The target is a recombinase from Gammaproteobacteria, possibly a single domain of it: MDYEEYELLVEQQRVKNNQLLEQFESHLKGEKLSEKTVSKHLNNLDFYVNHYLLYEEIIEPQNGGVEEIGYFFEGWFPRKAMWSSPESVKATITVLKKFYKYLLSQGLVSLSQYSELLEVIKENKYEWTSYYQPMESGW

The starting design is a minibinder of 84 residues: GMTPEEIEAAYYEARQAAGIYAQVLLVRGEGATPEEAAKYLELLTIVDEYLEQVPPSILSNPANRRFIRVYRKKRERRAKRVLS

Structure prediction before any mutation:
Amino acid sequence: MDYEEYELLVEQQRVKNNQLLEQFESHLKGEKLSEKTVSKHLNNLDFYVNHYLLYEEIIEPQNGGVEEIGYFFEGWFPRKAMWSSPESVKATITVLKKFYKYLLSQGLVSLSQYSELLEVIKENKYEWTSYYQPMESGW
Amino acid sequence: GMTPEEIEAAYYEARQAAGIYAQVLLVRGEGATPEEAAKYLELLTIVDEYLEQVPPSILSNPANRRFIRVYRKKRERRAKRVLS
Repeated sequence: MDYEEYELLVEQQRVKNNQLLEQFESHLKGEKLSEKTVSKHLNNLDFYVNHYLLYEEIIEPQNGGVEEIGYFFEGWFPRKAMWSSPESVKATITVLKKFYKYLLSQGLVSLSQYSELLEVIKENKYEWTSYYQPMESGW
Repeated sequence: GMTPEEIEAAYYEARQAAGIYAQVLLVRGEGATPEEAAKYLELLTIVDEYLEQVPPSILSNPANRRFIRVYRKKRERRAKRVLS
């Protein structure tokens, strides 16, 4: 009913996301990154665009580059990703920067949006990695 | 009665139900009818009722507090769009 319609819409967006991820994968391979590095980047990015951005909402990747990144690292990732760690936060930040720079080059995000993403990351990266101290365990 | 874990699960399930209903309305793009708005508000009430029952032991975990705080911000943004 409502759930079936919602699930259809989520799947439609996932198809679009996967097409974009394939384009980005080709872009990364063109930058002479190893296949293992590209695969790791795509796995981390897939978790953001296909799991987080489609969690209880349907947010297109081009709209996920500022406020959503803060919400992801502050609340969602520590709570939902059993494997999350300071290292995975840093790795995900790396690919998010690369991805949104790629979207900028494709005209899908503005320079202002990309600049704001970089500022948000710079201002918050330490705090986001600090959530994984023993007293900040998210389980 | 429900265990702390069952109350927590019920809270998240209620959040999910309310979020899904809102998302379907927003993608449709025709605004909520009075009946649809009332249904959405009822779902939000259920979320808040379960949150009131969540034990202090769960809320003492900073990760749970941040997860709930982020939800509240996203919910407020979403509700404005549904009920506008």

The site on the target is mostly helical. Near its N-terminus, Tyr3, Tyr6 and Leu9 offer aromatic and aliphatic surface. A loop running from Tyr55 to Ile59 carries the acidic Glu56 and Glu57, and the helical stretch beyond it presents Glu67, Glu68 and Glu74, the rings of Tyr71 and Trp76, and the basic Arg79 and Lys80. The binder meets this surface with its first and fourth helices.

None of these binders has been made or assayed, so every structure and every effect on binding is a prediction. Each mutant is built on the best design so far and compared with it.

What does I20Y, in the binder's first helix, do to the starting design?

Result: Predicted affinity decreases sharply. The binder's Ile20 lies against Tyr3 and Tyr6 of the target, and with tyrosine in its place the binder cannot be positioned reliably. A compact, branched side chain probably fits against those rings in a way that a long phenol cannot. The starting design stays.

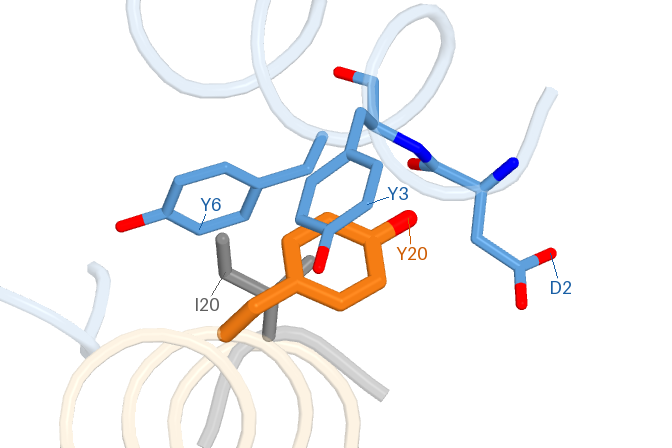
I20Y laid onto the earlier design's pose, with the old side chain in gray, the new one in orange and target residues Asp2, Tyr3 and Tyr6 in blue. Throughout, dashed lines are the polar contacts of just the one model drawn; some don't hold up in repeat predictions, and the text doesn't count them.

How does the binder fare with Q23M, Y71G and K74N together?

Result: They are predicted to weaken binding greatly, and no dependable complex emerges. The binder's Gln23 rests on target Tyr6, Glu57 and Ile58, while its Tyr71 only grazes target Glu56. Its Lys74 forms salt bridges with target Glu57 and Glu68, hydrogen-bonds to Tyr52 and leans on the target's own Tyr71. Asparagine lacks lysine's reach and charge, and glycine can loosen a helix, but the blame cannot be divided.

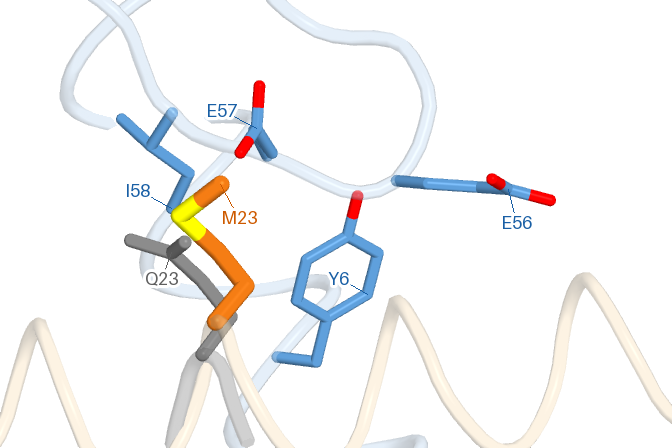
Q23M laid onto the earlier pose, beside target Tyr6, Glu56, Glu57 and Ile58.

What follows from A63D, in the fourth helix?

Result: This mutation is predicted to improve binding. The binder's Ala63 has no lasting contact with the target, whereas Asp63 reaches target Pro78. The added contact may explain the gain, and aspartate also tends to suit the beginning of a helix. A63D is carried forward.

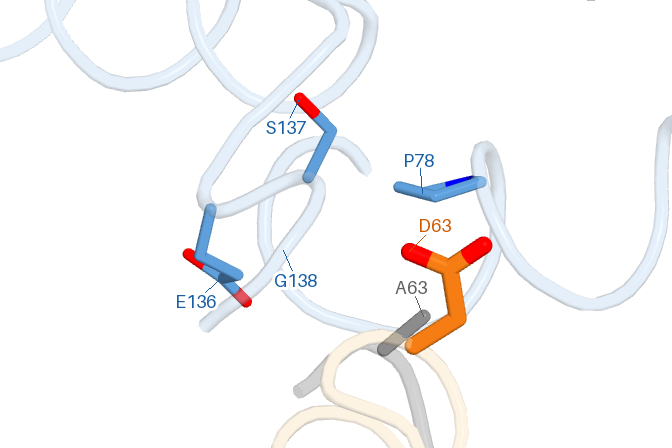
A63D with target Pro78, Glu136, Ser137 and Gly138.

What happens when Y21W is paired with K74H?

Result: The pair is predicted to be very harmful, leaving the binder's placement uncertain. Binder Tyr21 has no steady partner at this stage, so suspicion falls on the loss of Lys74. Histidine is shorter and mostly neutral, a poor substitute between target Glu57 and Glu68, although the bulky tryptophan may also contribute.

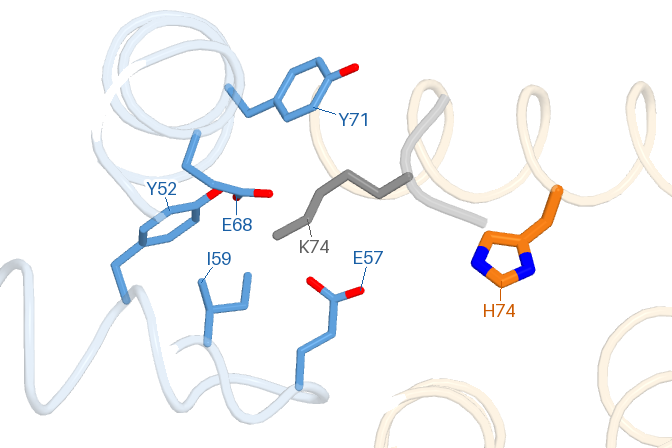
K74H laid onto the earlier pose, among target Tyr52, Glu57, Ile59, Glu68 and Tyr71.

And if F67I, K73V and K74H are combined in the fourth helix?

Result: Predicted affinity decreases steeply, again without a trustworthy bound structure. The binder's Phe67 nestles among target Tyr55, Gly75, Trp76, Arg79 and Lys80, and its Lys73 lies along target Tyr71. Isoleucine probably covers less of this surface than a phenyl ring. Every mutant so far that replaces binder Lys74 fares badly, though none changes it alone.

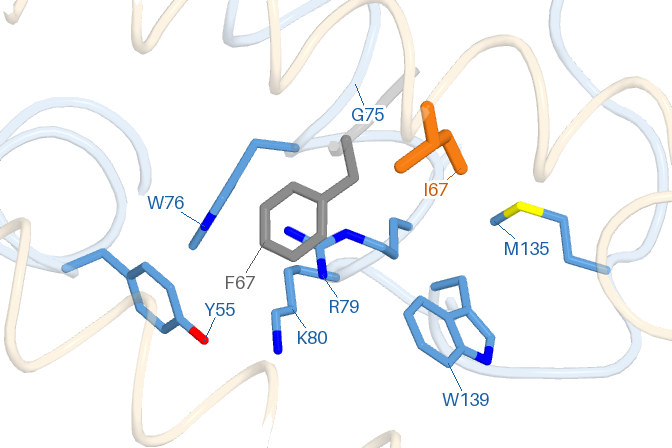
F67I with target residues including Tyr55, Gly75, Trp76, Arg79 and Lys80.

What is the effect of R15K with Y71F?

Result: Together they are predicted to strengthen binding. In the first helix, Lys15 keeps arginine's salt bridge to target Glu56 and adds a hydrogen bond to Tyr55. In the fourth, Phe71 settles against target Tyr55 and Trp76, where tyrosine only brushed Glu56; shedding the hydroxyl may let the ring join these aromatic neighbors. Elsewhere, binder Tyr12 trades packing for a hydrogen bond with target Arg79, and binder Arg66 loses its hydrogen bond to the backbone of target Glu74. Either mutation could supply the gain, and both are kept.

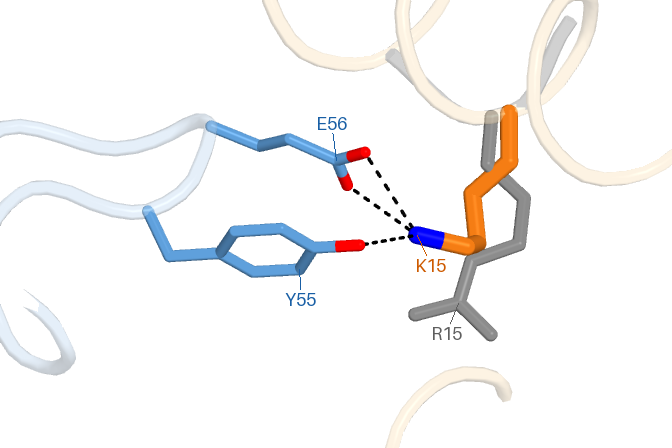
R15K beside target Tyr55 and Glu56.

How does the design respond to Y12N, I20D and V24S, all in the first helix?

Result: The set is predicted to impair binding severely, and the binder finds no convincing position. Its Tyr12 had hydrogen-bonded to target Arg79, while Ile20 and Val24 covered target Tyr3, Glu5 and Tyr6. Small polar groups probably forfeit that packing, and Asp20 brings negative charge toward an already acidic region.

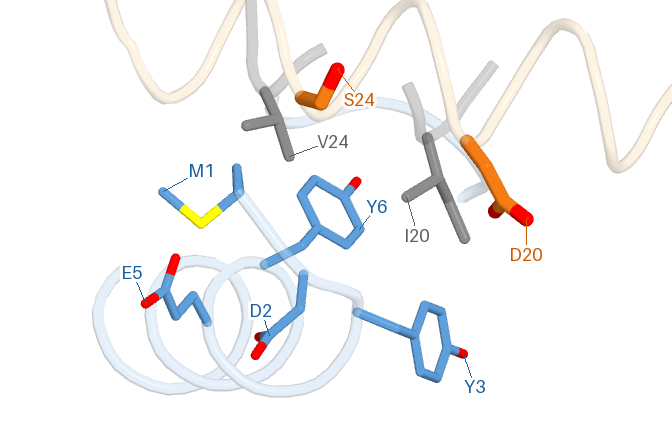
I20D and V24S with target Met1, Asp2, Tyr3, Glu5 and Tyr6.

What comes of introducing the aromatic residues of D63W and R77Y?

Result: Predicted affinity decreases greatly, and the bound arrangement is unclear. The binder gives up the contact of Asp63 with target Pro78 and the salt bridges of Arg77 with target Glu67 and Glu68. Tyrosine cannot replace that charge pairing, and tryptophan may be too large near the proline; either could account for the drop.

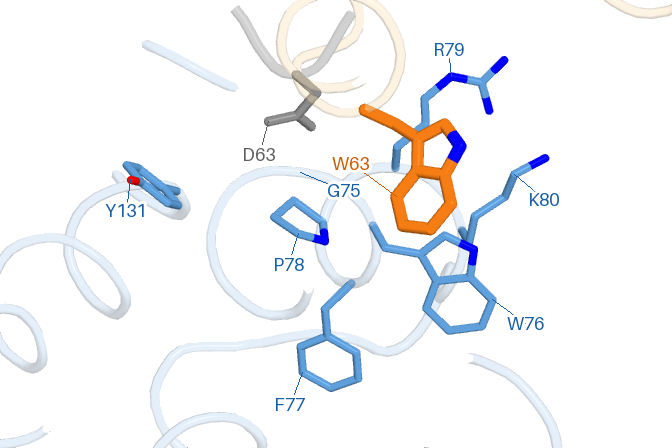
D63W laid onto the earlier pose, near target Gly75 through Lys80 and Tyr131.

What do N64T and R78V, toward opposite ends of the fourth helix, bring about?

Result: They are predicted to diminish binding markedly. Before the change, binder Asn64 hydrogen-bonds to target Arg79, and binder Arg78 holds the target's acidic loop through a salt bridge to Glu57 and a hydrogen bond to the Glu56 backbone. The mutant docks differently, with Thr64 on target Met82 and Val78 on target Trp139. One or both original residues probably help set the binder's orientation.

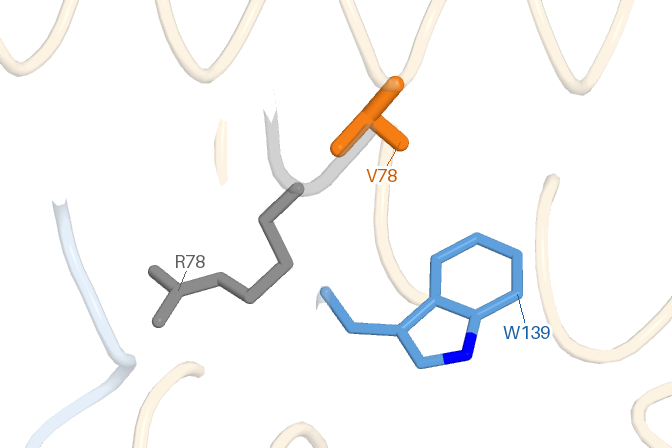
R78V near target Trp139, with the old binder laid onto the new pose.

How does Q23R, in the first helix, turn out?

Result: It is predicted to be very harmful. Binder Gln23 fits against target Tyr6, Glu57 and Ile58 and, in the best design so far, hydrogen-bonds to the Ile58 backbone. Arginine retains only Tyr6, and binder Val24 comes away from target Glu5 and Tyr6. Even beside an acidic loop, fit seems to matter more here than positive charge.

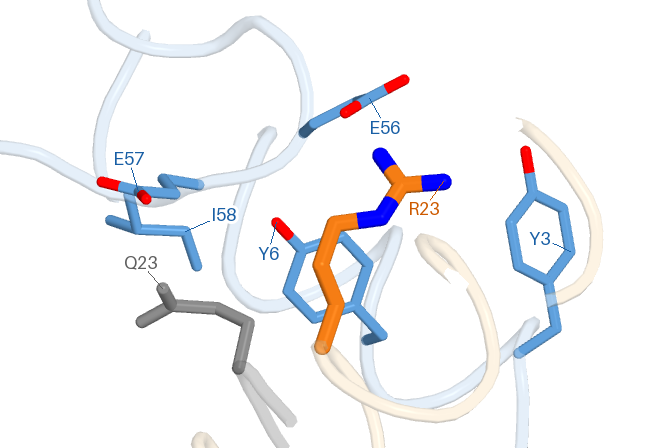
Q23R with target Tyr3, Tyr6, Glu56, Glu57 and Ile58.

What if N64L replaces an amide with a hydrocarbon of similar size?

Result: The swap is predicted to be harmless, though it brings no gain and is not kept. Binder Leu64 lies against target Arg79 instead of hydrogen-bonding to it, while a few contacts elsewhere come and go. That hydrogen bond appears dispensable, which hints that the earlier drop with N64T and R78V owes more to losing Arg78 or to threonine's shape.

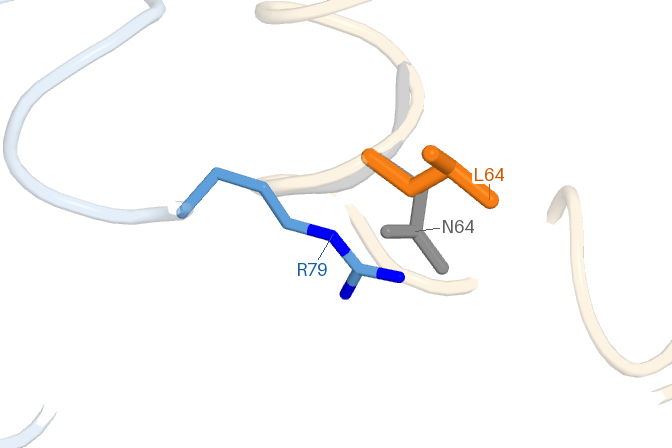
N64L next to target Arg79.

What does a phenyl ring do in the first helix, as Q23F?

Result: Predicted affinity decreases sharply. Binder Phe23 still touches target Tyr6, Glu57 and Ile58, but its ring cannot hydrogen-bond to the Ile58 backbone. Binder Val24 shifts from target Glu5 to Met1, and binder Val27 leaves target Leu9. Both arginine and phenylalanine lose the backbone bond and disturb nearby packing, suggesting that this spot needs glutamine's size and amide.

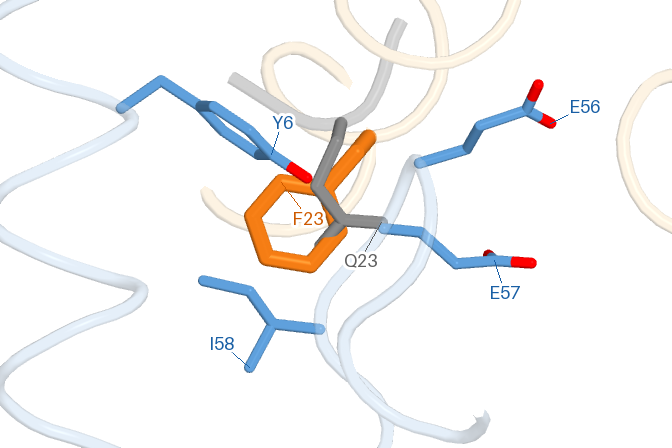
Q23F with target Tyr6, Glu56, Glu57 and Ile58.

Where do D63H, F71Y and K73D take the design?

Result: The combination is predicted to weaken binding. Binder His63 keeps target Pro78 and adds Tyr131, and binder Asp73 meets target Tyr71. With its hydroxyl restored, however, binder residue 71 loses target Tyr55 and Trp76, and binder Phe67 also parts from Tyr55. This fits a preference for phenylalanine at 71, though an aspartate facing an acidic surface could hurt as well.

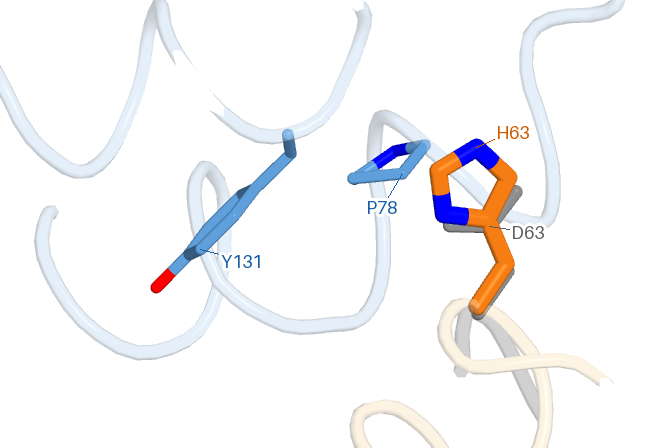
D63H with target Pro78 and Tyr131.

What about V27Y, L51E and V54L, in the first helix, the second helix and a loop?

Result: This mutant is predicted to boost binding, and all three mutations are carried forward. Binder Tyr27 sits on target Leu9, as valine did, while positions 51 and 54 make no lasting target contact before or after. Binder Lys15 gains packing against target Glu56. The contacts do not clearly explain the improvement or show which mutation provides it.

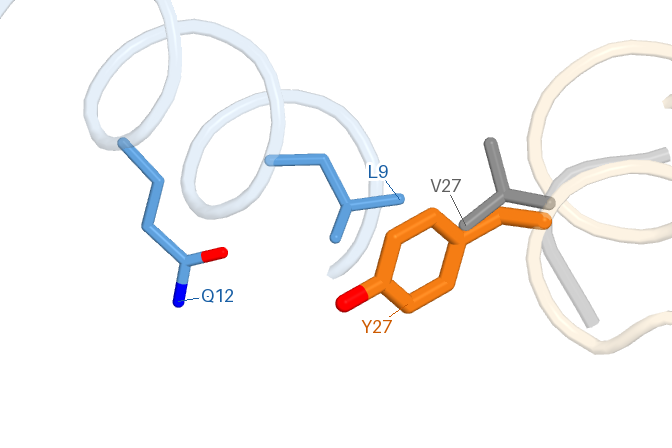
V27Y beside target Leu9 and Gln12.

Does removing the new hydroxyl with Y27F make a difference?

Result: Predicted affinity is essentially unchanged. Either ring rests on target Leu9, so the hydroxyl seems to add little at this end of the interface. The best design so far retains Tyr27.

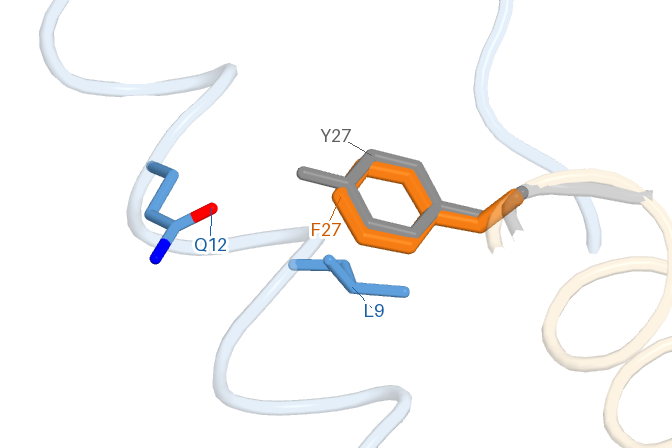
Y27F beside target Leu9 and Gln12.

How do Y21F and R66A play out?

Result: They are predicted to be harmless but no help, and are not adopted. Binder residue 21 loses touch with target Met1, and Ala66 only skims target Glu74 and Tyr131, against which arginine had packed. Binder Val24 also loses packing, but Asp63 gains hydrogen bonding to target Tyr131, which may compensate.

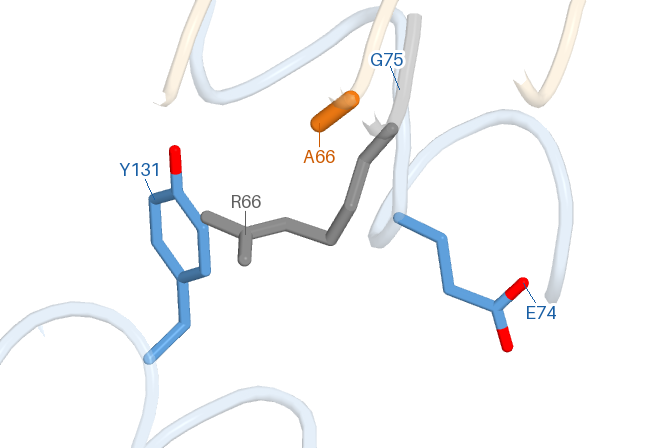
R66A with target Glu74, Gly75 and Tyr131.

What changes with the larger ring of Y12W?

Result: Predicted binding stays about level. Binder Trp12 lies against target Arg79, where tyrosine offers a hydrogen bond. As at binder position 64, this arginine seems to accept either a polar partner or a packing surface. Tyr12 stays.

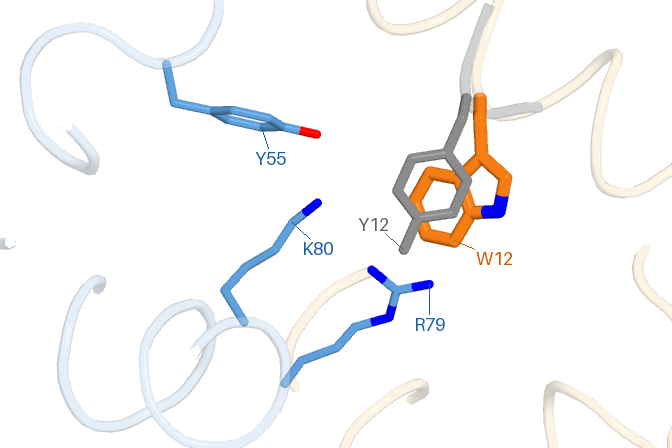
Y12W with target Tyr55, Arg79 and Lys80.

What is the outcome of Q16V, I20A and R77F?

Result: They are predicted to impair binding greatly. Binder residue 16 moves from target Glu56 to Tyr3, and Ala20 keeps target Tyr6 but loses Tyr3. Binder Phe77 merely brushes target Tyr71, with the salt bridges to Glu67 and Glu68 gone. Binder Gln23 also slips off target Tyr6 and Glu57, so the damage probably has several sources.

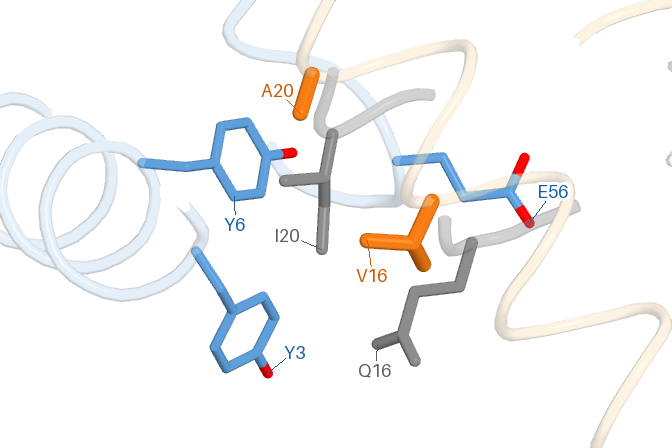
I20A and Q16V with target Tyr3, Tyr6 and Glu56.

The best design overall carries R15K, V27Y, L51E, V54L, A63D and Y71F: GMTPEEIEAAYYEAKQAAGIYAQVLLYRGEGATPEEAAKYLELLTIVDEYEEQLPPSILSNPDNRRFIRVFRKKRERRAKRVLS

Its predicted binding is far better than that of the starting design, and its interface is modelled with confidence.

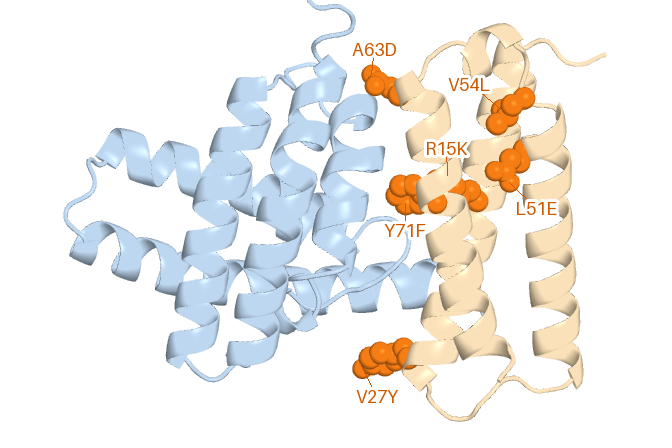
The final complex, with the target in pale blue, the binder in pale orange and the side chains that differ from the start as orange spheres.

Against this target, the predictions favor close packing combined with well-placed positive charge. On the binder's first helix, they favor a compact hydrophobic Ile20 against target Tyr3 and Tyr6, and Gln23 bonding to the backbone of target Ile58; single mutations support both. Binder Val24 extends that patch, and either tyrosine or phenylalanine at 27 covers target Leu9.

On the fourth helix, they favor the nonpolar rings of Phe67 and Phe71 against target Tyr55 and Trp76, and aspartate at 63 beside target Pro78. Long basic side chains at binder positions 74, 77 and 78 pair with target Glu57, Glu67 and Glu68, joined by the first helix's Lys15 at target Glu56. Apart from Asp63, these preferences are inferred from combined mutations. Binder positions 12, 21, 64 and 66 tolerate some variation.

The predictions argue against tyrosine at binder position 20 and bulky replacements for Gln23. With less certainty about the individual cause, they also argue against shrinking Ile20 or making it acidic, restoring the hydroxyl at binder position 71, and removing the positive charges at 74, 77 and 78.